Researcher: The target is a bacterial PAPS reductase/FAD synthetase family protein, and the binder is an 89-residue minibinder.

Target sequence: MPIMVSYGAGTNSTSMLVEMVRRGEHVDVITFADTGGEGDWTYRYLTMFSEWLVAHGMPAITIVRKGGIPETLEQNCLRMKMLPSVAYGWKSCSLKFKVEPQEKFANNWQPAKDAWAAGEKVIKCIGYDAGEPQRAKFDEDKKYKWRYPLIEWDMGRDECIESIRAAGLPLPGKSSCFFCPNSKIPEILALPPELKLRAIEMEANADLTSIAGLGRRWKWADLLRSHEQQMDMFDQPADMPCGCYDGE

Starting binder: NLFEEFRKKFEELYKEAEENEDMIIEEFSDRQEKIMEELHKKFVEKKKSGEVSEEDIEEYFDLVDEAHDKFEEVVEKRYPGLLLFLSSN

Modelled complex:
């Protein structure tokens, strides 16, 4: 049975692959779904980690992208004059930009096709950690045998961090799109200026919205403007304003 | 009217996806996307012409919300396990 790994460029999926290397486990393909909205740090991490994987006997990371209309998630939002679907409580952007490209890849990947034609399944590894075992809802379906290696090895987030560091690797950064409505305030404030500008352009461009902005009931533009004004008023750059946006 | 027309289009697609074991996820997803984009295009055209009330905007988002919820429900029934990818890191 071919073995596929879903790589998300976060701590969990990074440690899962690091541990698979350490434990001598076989992997046939590693997929990463590129929405086009990752921060520069994620793309740099992908390049570095893909080289590390090859150096340790693993396949390089295979990048997959949304089919149909050839566009990034940012381009789709700008064209449709809407915010990303999770801002409205919908999962459709993730389904179309992350899930569908990986499934389309599997459906057109010859080892998977050969396995299914022979009445076999494909093993699919998902990086859920031992701290959230309830997320591992399925063991098997018509096409896949689902595996959760971090849960099998009883590895929570702290063990994942230790595993990455023990391999001599830096921790991956934030693995969500730079404009993600689920971002915490400190993550938004820490964005590079050019990504901040692209995010508020998406927000200002949205014409048909039932919500105020990327923060759902508030605009990232207002947060970023307010923070810039506060930073201009202080002589001590290490001080953070107290209060309602401490990222809690 | 526009909203009833598109509710029927979504209902027909979702019924087909539930009943047709041979429909793969990329076909289902692509067809749902096309219906959603057609709806969006027609609604934006009506909004530009000034023919859209605040009640029409509310009904548009109710329809879109229903269409997304049903899409996710069908994905869960027909493509078990694929929703696991939504939150993988």
């Amino acid at each position: 049975m071919p073995i596929m790994v879903s790589y998300g460029a976060g701590t969990n999926s990074t440690s899962m692959l690091v541990e698979m290397v350490r434990r001598g486990e076989h992997v046939d393909v590693i997929t990463f779904a590129d929405t086009g909205g990752e921060g520069d740090w994620t793309y740099r991490y992908l390049t570095m980690f893909s080289e590390w994987l090859v150096a340790h006997g693993m396949p390089a990371i295979t990048i997959v992208r949304k089919g149909g209309i050839p566009e990034t998630l940012e381009q789709n939002c700008l064209r449709m004059k809407m915010l990303p679907s999770v801002a409205y409580g919908w999962k459709s952007c993730s389904l179309k930009f992350k899930v569908e490209p990986q499934e389309k890849f599997a459906n057109n990947w010859q080892p998977a096709k050969d396995a299914w034609a022979a009445g076999e399944k494909v093993i699919k590894c998902i990086g859920y950690d031992a701290g959230e075992p309830q997320r591992a809802k399925f063991d098997e379906d018509k096409k896949y045998k689902w595996r959760y290696p971090l849960i099998e090895w009883d590895m929570g987030r702290d063990e994942c961090i230790e595993s990455i560091r023990a391999a001599g690797l830096p921790l991956p950064g934030k693995s969500s799109c730079f404009f993600c409505p689920n971002s915490k305030i400190p993550e938004i404030l820490a964005l590079p200026p050019e990504l901040k500008l692209r995010a508020i352009e998406m927000e200002a461009n949205a014409d048909l919205t039932s919500i105020a902005g990327l923060g759902r009931r508030w605009k990232w533009a207002d947060l970023l403007r307010s923070h810039e004004q506060q930073m201009d008023m202080f002589d001590q750059p290490a001080d953070m304003p107290c209060g309602c946006y401490d990222g809690e | 009217n526009l909203f009833e027309e598109f509710r029927k289009k979504f209902e027909e697609l979702y019924k087909e996806a539930e009943e047709n074991e041979d429909m793969i996820i990329e076909e289902f997803s692509d067809r749902q996307e096309k219906i959603m984009e057609e709806l969006h295009k027609k609604f934006v055209e009506k909004k530009k012409s000034g023919e859209v009330s605040e009640e029409d905007i509310e009904e548009y988002f109710d329809l879109v919300d229903e269409a997304h919820d049903k899409f996710e429900e069908v994905v869960e029934k027909r493509y078990p396990g694929l929703l696991l990818f939504l939150s993988s890191n």

How does it sit?

Modeller: The binder's second helix runs past target Lys96, Met80 and Leu208, and its third covers target Trp90 and Leu95. Its short fourth helix rests on target Val99, Phe138 and Trp146, and its tail reaches target Gly10 and Ser13. Every structure and binding outcome here is computed from a model, not measured.

Researcher: What do the binder swaps E21D and E33A do?

Modeller: The pair ranks worse than the start. Shortening binder Glu21 loses its salt bridge to target Lys142, while Ala33 gives up one to target Lys66 and hardly reaches target Lys96. Either loss could matter.

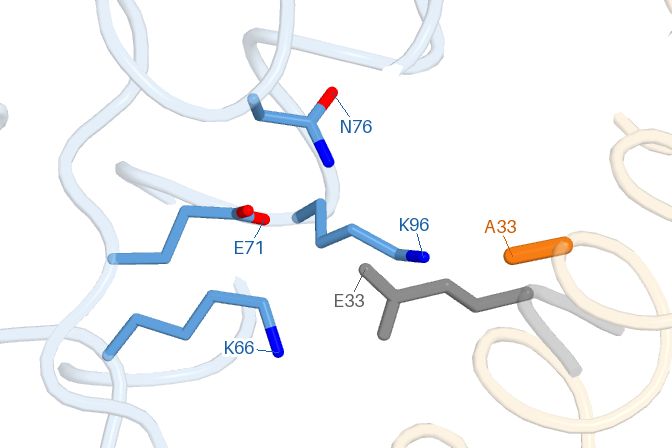
E33A near target Lys66, Glu71 and Lys96, with the old side chain gray, the new orange and target residues blue. Only one of the repeated predictions is pictured each time, with dashes for its possible hydrogen bonds; a bond that most other predictions lack is treated as absent in the text.

Researcher: And E33L alone?

Modeller: Predicted affinity is lower. The leucine cannot be placed reliably, so its contacts are uncertain. It cannot form binder Glu33's salt bridge to target Lys66, which may be worth keeping despite the like charge of nearby target Glu71.

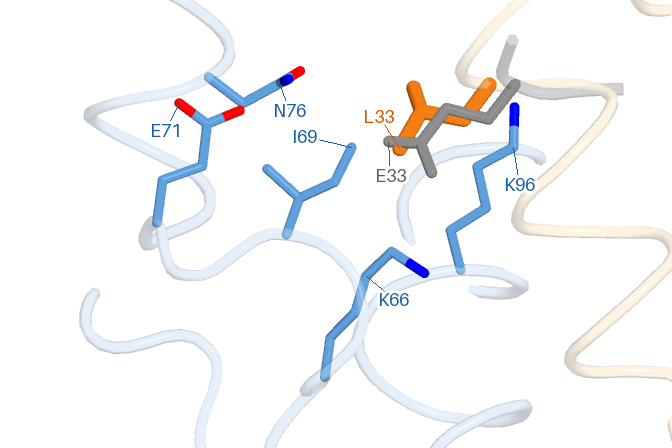
E33L near target Lys66, Ile69, Glu71 and Lys96.

Researcher: What about H40Q with S88N?

Modeller: This trial scores above the start and becomes the running best. Binder Gln40 keeps histidine's hydrogen bond to the target Met80 backbone but leaves target Leu208. In the tail, binder Ser88 only grazed the target, whereas Asn88 hydrogen-bonds to target Ser6 and the Gly127 backbone and rests on Ile126. The longer amide plausibly anchors the tail, though neither swap is isolated.

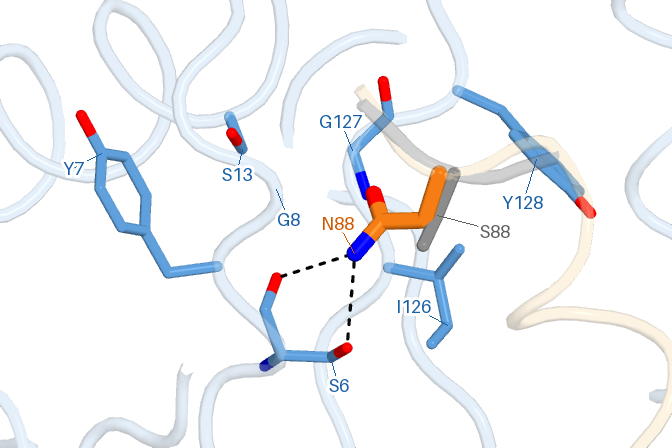
S88N near target Ser6, Ile126 and Gly127.

Researcher: How does F85L fare on that design?

Modeller: It is predicted to boost binding greatly, and is carried forward. In the fourth helix, binder Phe85 touched target Ser6, Val99, Gln102, Lys124, Ile126 and Trp146. Leucine keeps only Val99 and Gln102. The lost contacts don't explain the gain, but the ring may have been too bulky here.

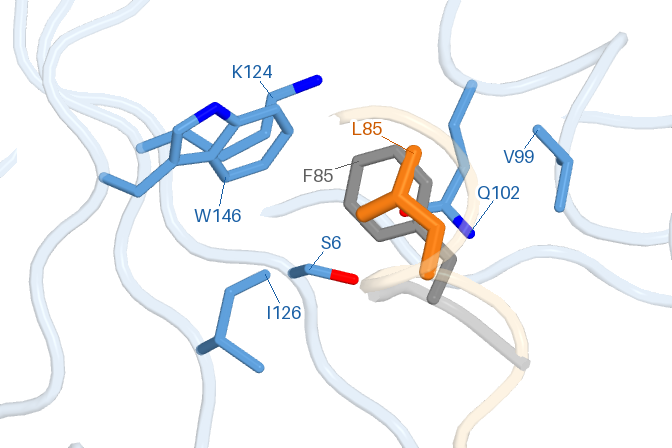
F85L among target Val99, Gln102, Ile126 and Trp146.

Researcher: And S29I with F43L, in the second helix?

Modeller: They rank level with the running best, which stays. Binder Ile29 lies against target Leu95, Lys96 and Glu100, where serine made little contact, while binder Leu43 nearly loses phenylalanine's contact with target Leu208. Gain and loss may cancel.

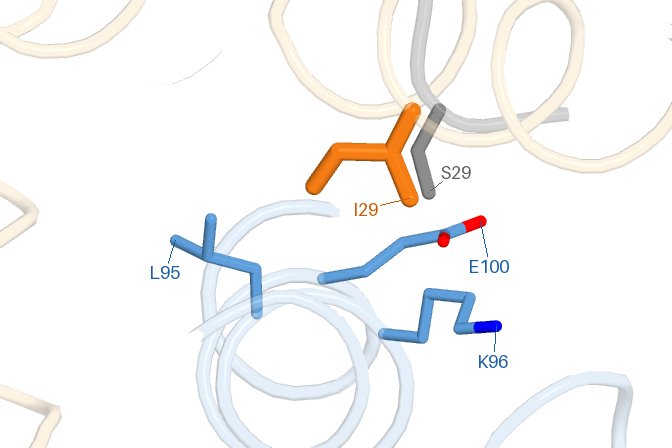
S29I near target Leu95, Lys96 and Glu100.

Researcher: What happens with E37P and L85I?

Modeller: Together they are predicted to be harmful. Proline removes binder Glu37's salt bridge to target Arg79 and tends to disrupt helices. Binder Ile85 keeps target Val99 but trades Gln102 for Trp146, and its branching near the backbone suits a helix less well. Either could be responsible.

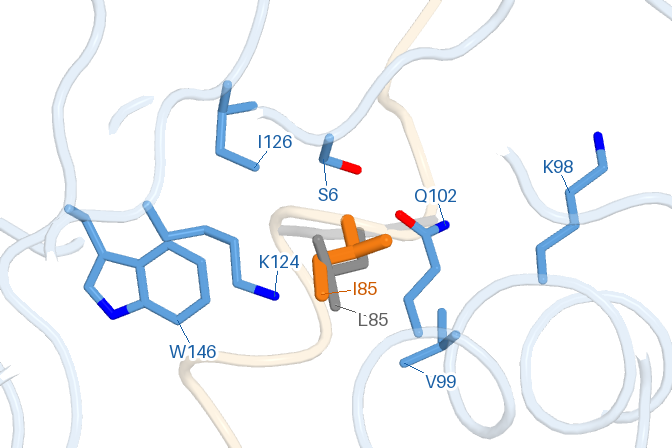
L85I among target Val99, Gln102 and Trp146.

Researcher: What about I24L with E37D?

Modeller: The pair ranks better and becomes the running best. Binder Leu24, in a loop, settles against target Asn107, which isoleucine only brushed. Binder Asp37 keeps the bridge to target Arg79 and touches target Ile69 instead of Met80. Binder Asp30 and Glu33 also gain hydrogen bonds to the backbone of target Gly68 and Ile69. A closer fit to that loop may help, but the swaps share the credit.

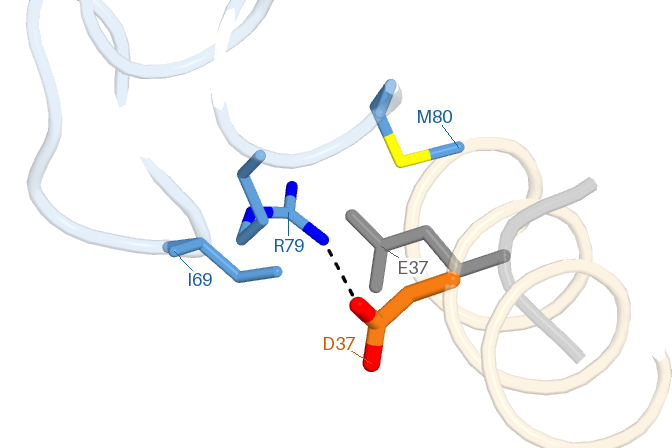
E37D near target Ile69, Arg79 and Met80.

Researcher: And K47R with E72I?

Modeller: This trial scores below the running best. Binder Arg47 bridges to target Asp207, which lysine scarcely reached. In the third helix, Ile72 still touches target Lys91 and Leu95 but loses glutamate's contact with Trp90 and its hydrogen bond to the Lys91 backbone. Those losses may outweigh the new bridge.

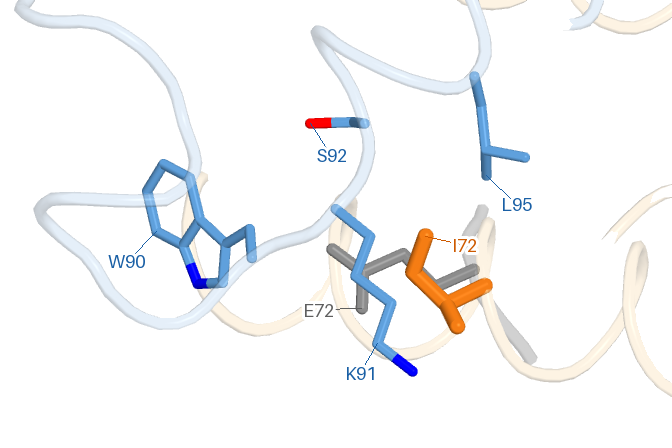
E72I near target Trp90, Lys91 and Leu95.

Researcher: What does D65Y do?

Modeller: It is predicted to be harmless but no improvement, so it is not kept. Binder Asp65 hydrogen-bonded to target Trp90. Tyrosine rests on target Trp90 and Tyr88 and bonds to Thr209 and Ser210 instead. Binder Val64 and His68 lose some packing, perhaps offsetting that reach.

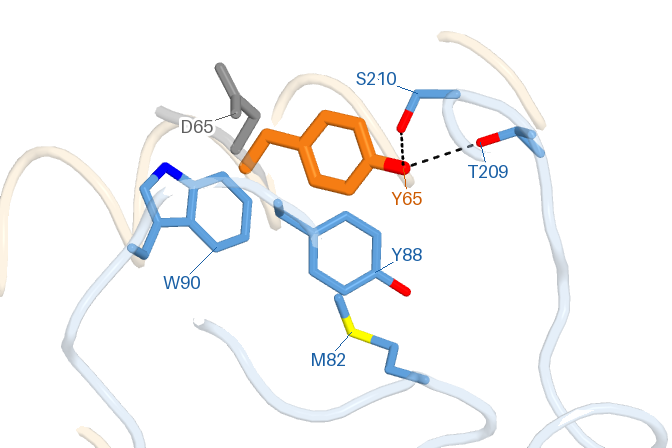
D65Y near target Tyr88, Trp90, Thr209 and Ser210.

Researcher: And S87Q, in the tail?

Modeller: Predicted affinity is about the same, and serine stays. Binder Ser87 hydrogen-bonds to target Arg135, while glutamine only skims Arg135 and Tyr128. Those bonds appear dispensable.

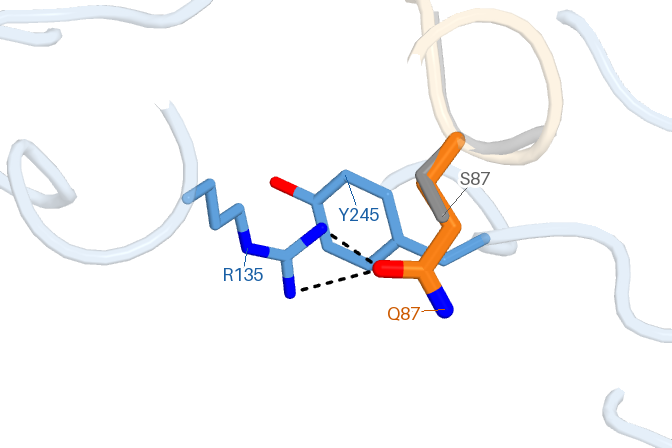
S87Q near target Arg135.

Researcher: How about L24E with F61H?

Modeller: They score alongside the running best without replacing it. Binder Glu24 adds a hydrogen bond to target Asn107 and a salt bridge to Lys143, but sits near the like-charged target Glu103. Binder His61 keeps phenylalanine's contact with target Thr209 and loses Asp207. The changes may balance.

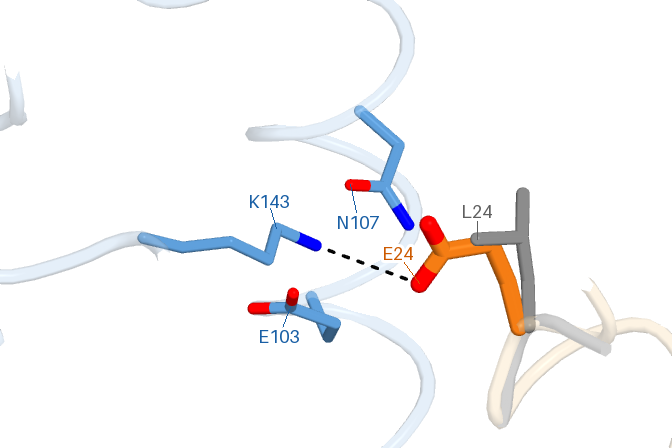
L24E near target Glu103, Asn107 and Lys143.

Researcher: What about P80S and L82I, in the fourth helix?

Modeller: They are predicted to diminish binding sharply. Binder Pro80 lay against target Phe138, which serine hardly meets. Binder Ile82 touches target Val99, Glu103 and Trp146, as leucine did. The binder's bonds to the target Gly68 and Ile69 backbone also disappear. Losing proline's rigid, nonpolar ring could be costly, but isoleucine's shape could contribute too.

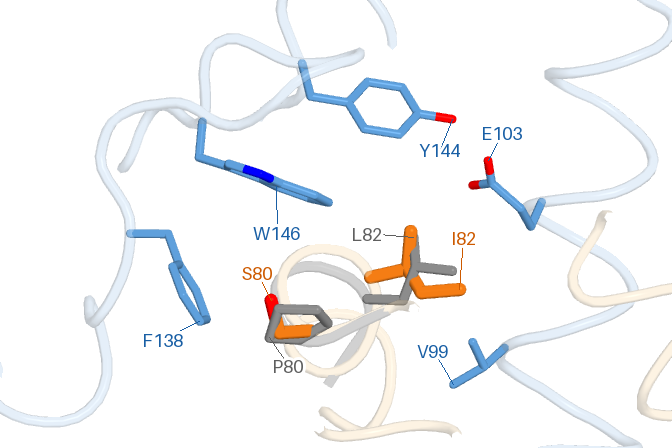
P80S and L82I near target Val99, Glu103, Phe138 and Trp146.

Researcher: And D37Y with K47D?

Modeller: The pair ranks worse. Binder Tyr37 touches target Met80 but gives up aspartate's contacts with Arg79 and Ile69. Binder Asp47 hydrogen-bonds to target Thr209 and Ser210, where lysine had only slight contact with Asp207. The binder shifts and loses its bonds to the target Gly68–Ile69 loop, so the cause is hard to assign.

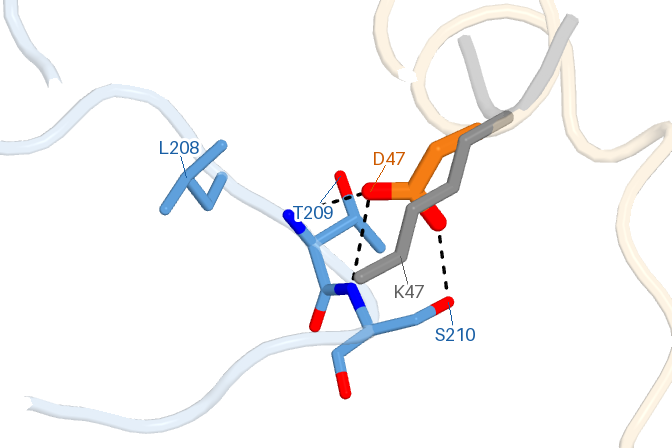
K47D near target Leu208, Thr209 and Ser210, with the old binder laid onto the new pose.

Researcher: What do D65I and L82R do?

Modeller: Predicted affinity is lower. Binder Ile65 touches target Trp90 without aspartate's hydrogen bond. Binder Arg82 stays against target Val99 and Trp146 and adds salt bridges to Glu103 and Asp141. Placing a charge on a partly nonpolar patch may cost more than those bridges return, though the swaps are not separated.

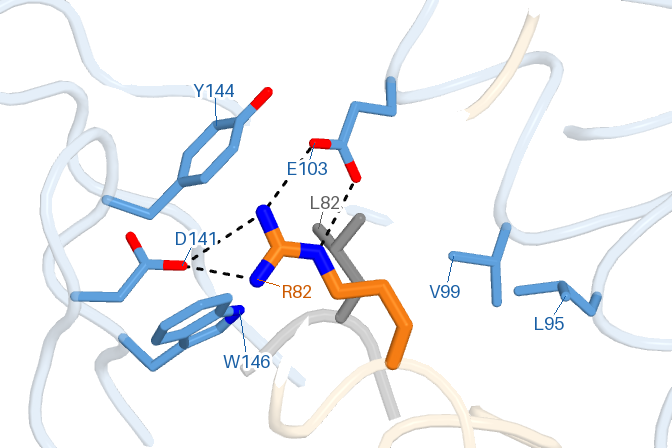
L82R near target Val99, Glu103, Asp141 and Trp146.

Researcher: And F71L with E76Y, in the third helix?

Modeller: They are predicted to be harmless, with no gain to carry forward. Binder Leu71 meets target Ser92, Leu95 and Lys96 just as phenylalanine did, so a ring seems unnecessary. Binder Glu76 only grazed target Lys91, and tyrosine finds no lasting partner.

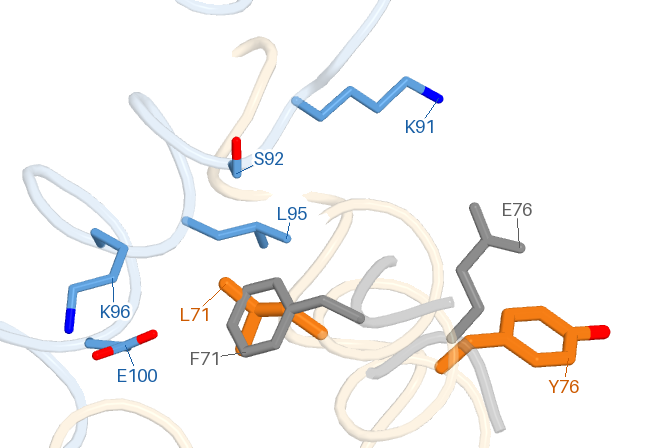
F71L and E76Y near target Lys91, Ser92, Leu95 and Lys96.

Researcher: What about I25V with E76V?

Modeller: They rank about the same, leaving the running best in place. Binder Val25 meets target Glu103 as isoleucine did, and binder Val76 makes no consistent contact. Both positions seem tolerant.

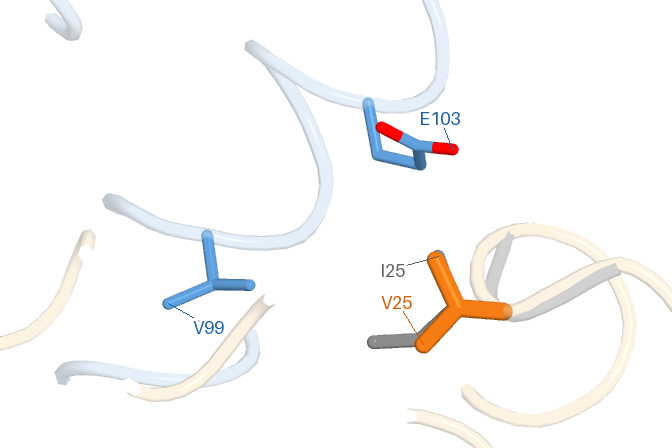
I25V near target Val99 and Glu103.

Researcher: Which design is best overall?

Modeller: The one carrying I24L, E37D, H40Q, F85L and S88N. It ranks far better than the start, with a confidently predicted interface.

Final binder: NLFEEFRKKFEELYKEAEENEDMLIEEFSDRQEKIMDELQKKFVEKKKSGEVSEEDIEEYFDLVDEAHDKFEEVVEKRYPGLLLLLSNN

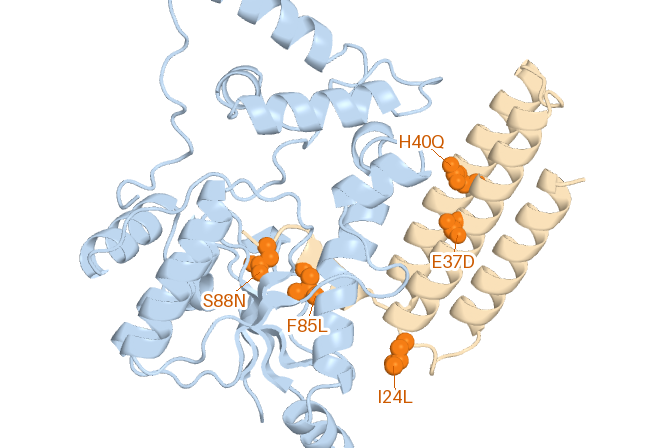
The final complex, with the target pale blue, the binder pale orange and side chains that differ from the start as orange spheres.

Researcher: What does this target want from a binder?

Modeller: The predictions favor a compact, nonpolar fourth helix against target Val99, Phe138 and Trp146, with binder Pro80, Leu82 and, most clearly, leucine rather than phenylalanine at 85. Binder Leu84 and Leu86 also pack here but are untested.

They favor acids at binder 33 and 37, facing target Lys66 and Arg79, and glutamate at 72, beside target Trp90 and Lys91. Binder Asn88, bonding to target Ser6 and Gly127, belongs to the best design along with Leu24 and Gln40, though these and much of the other evidence come from paired swaps. Binder positions 25, 65, 71, 76 and 87 look more forgiving.

The predictions argue against removing those acids, altering Pro80 and Leu82 together, or assuming that extra bulk or salt bridges will help.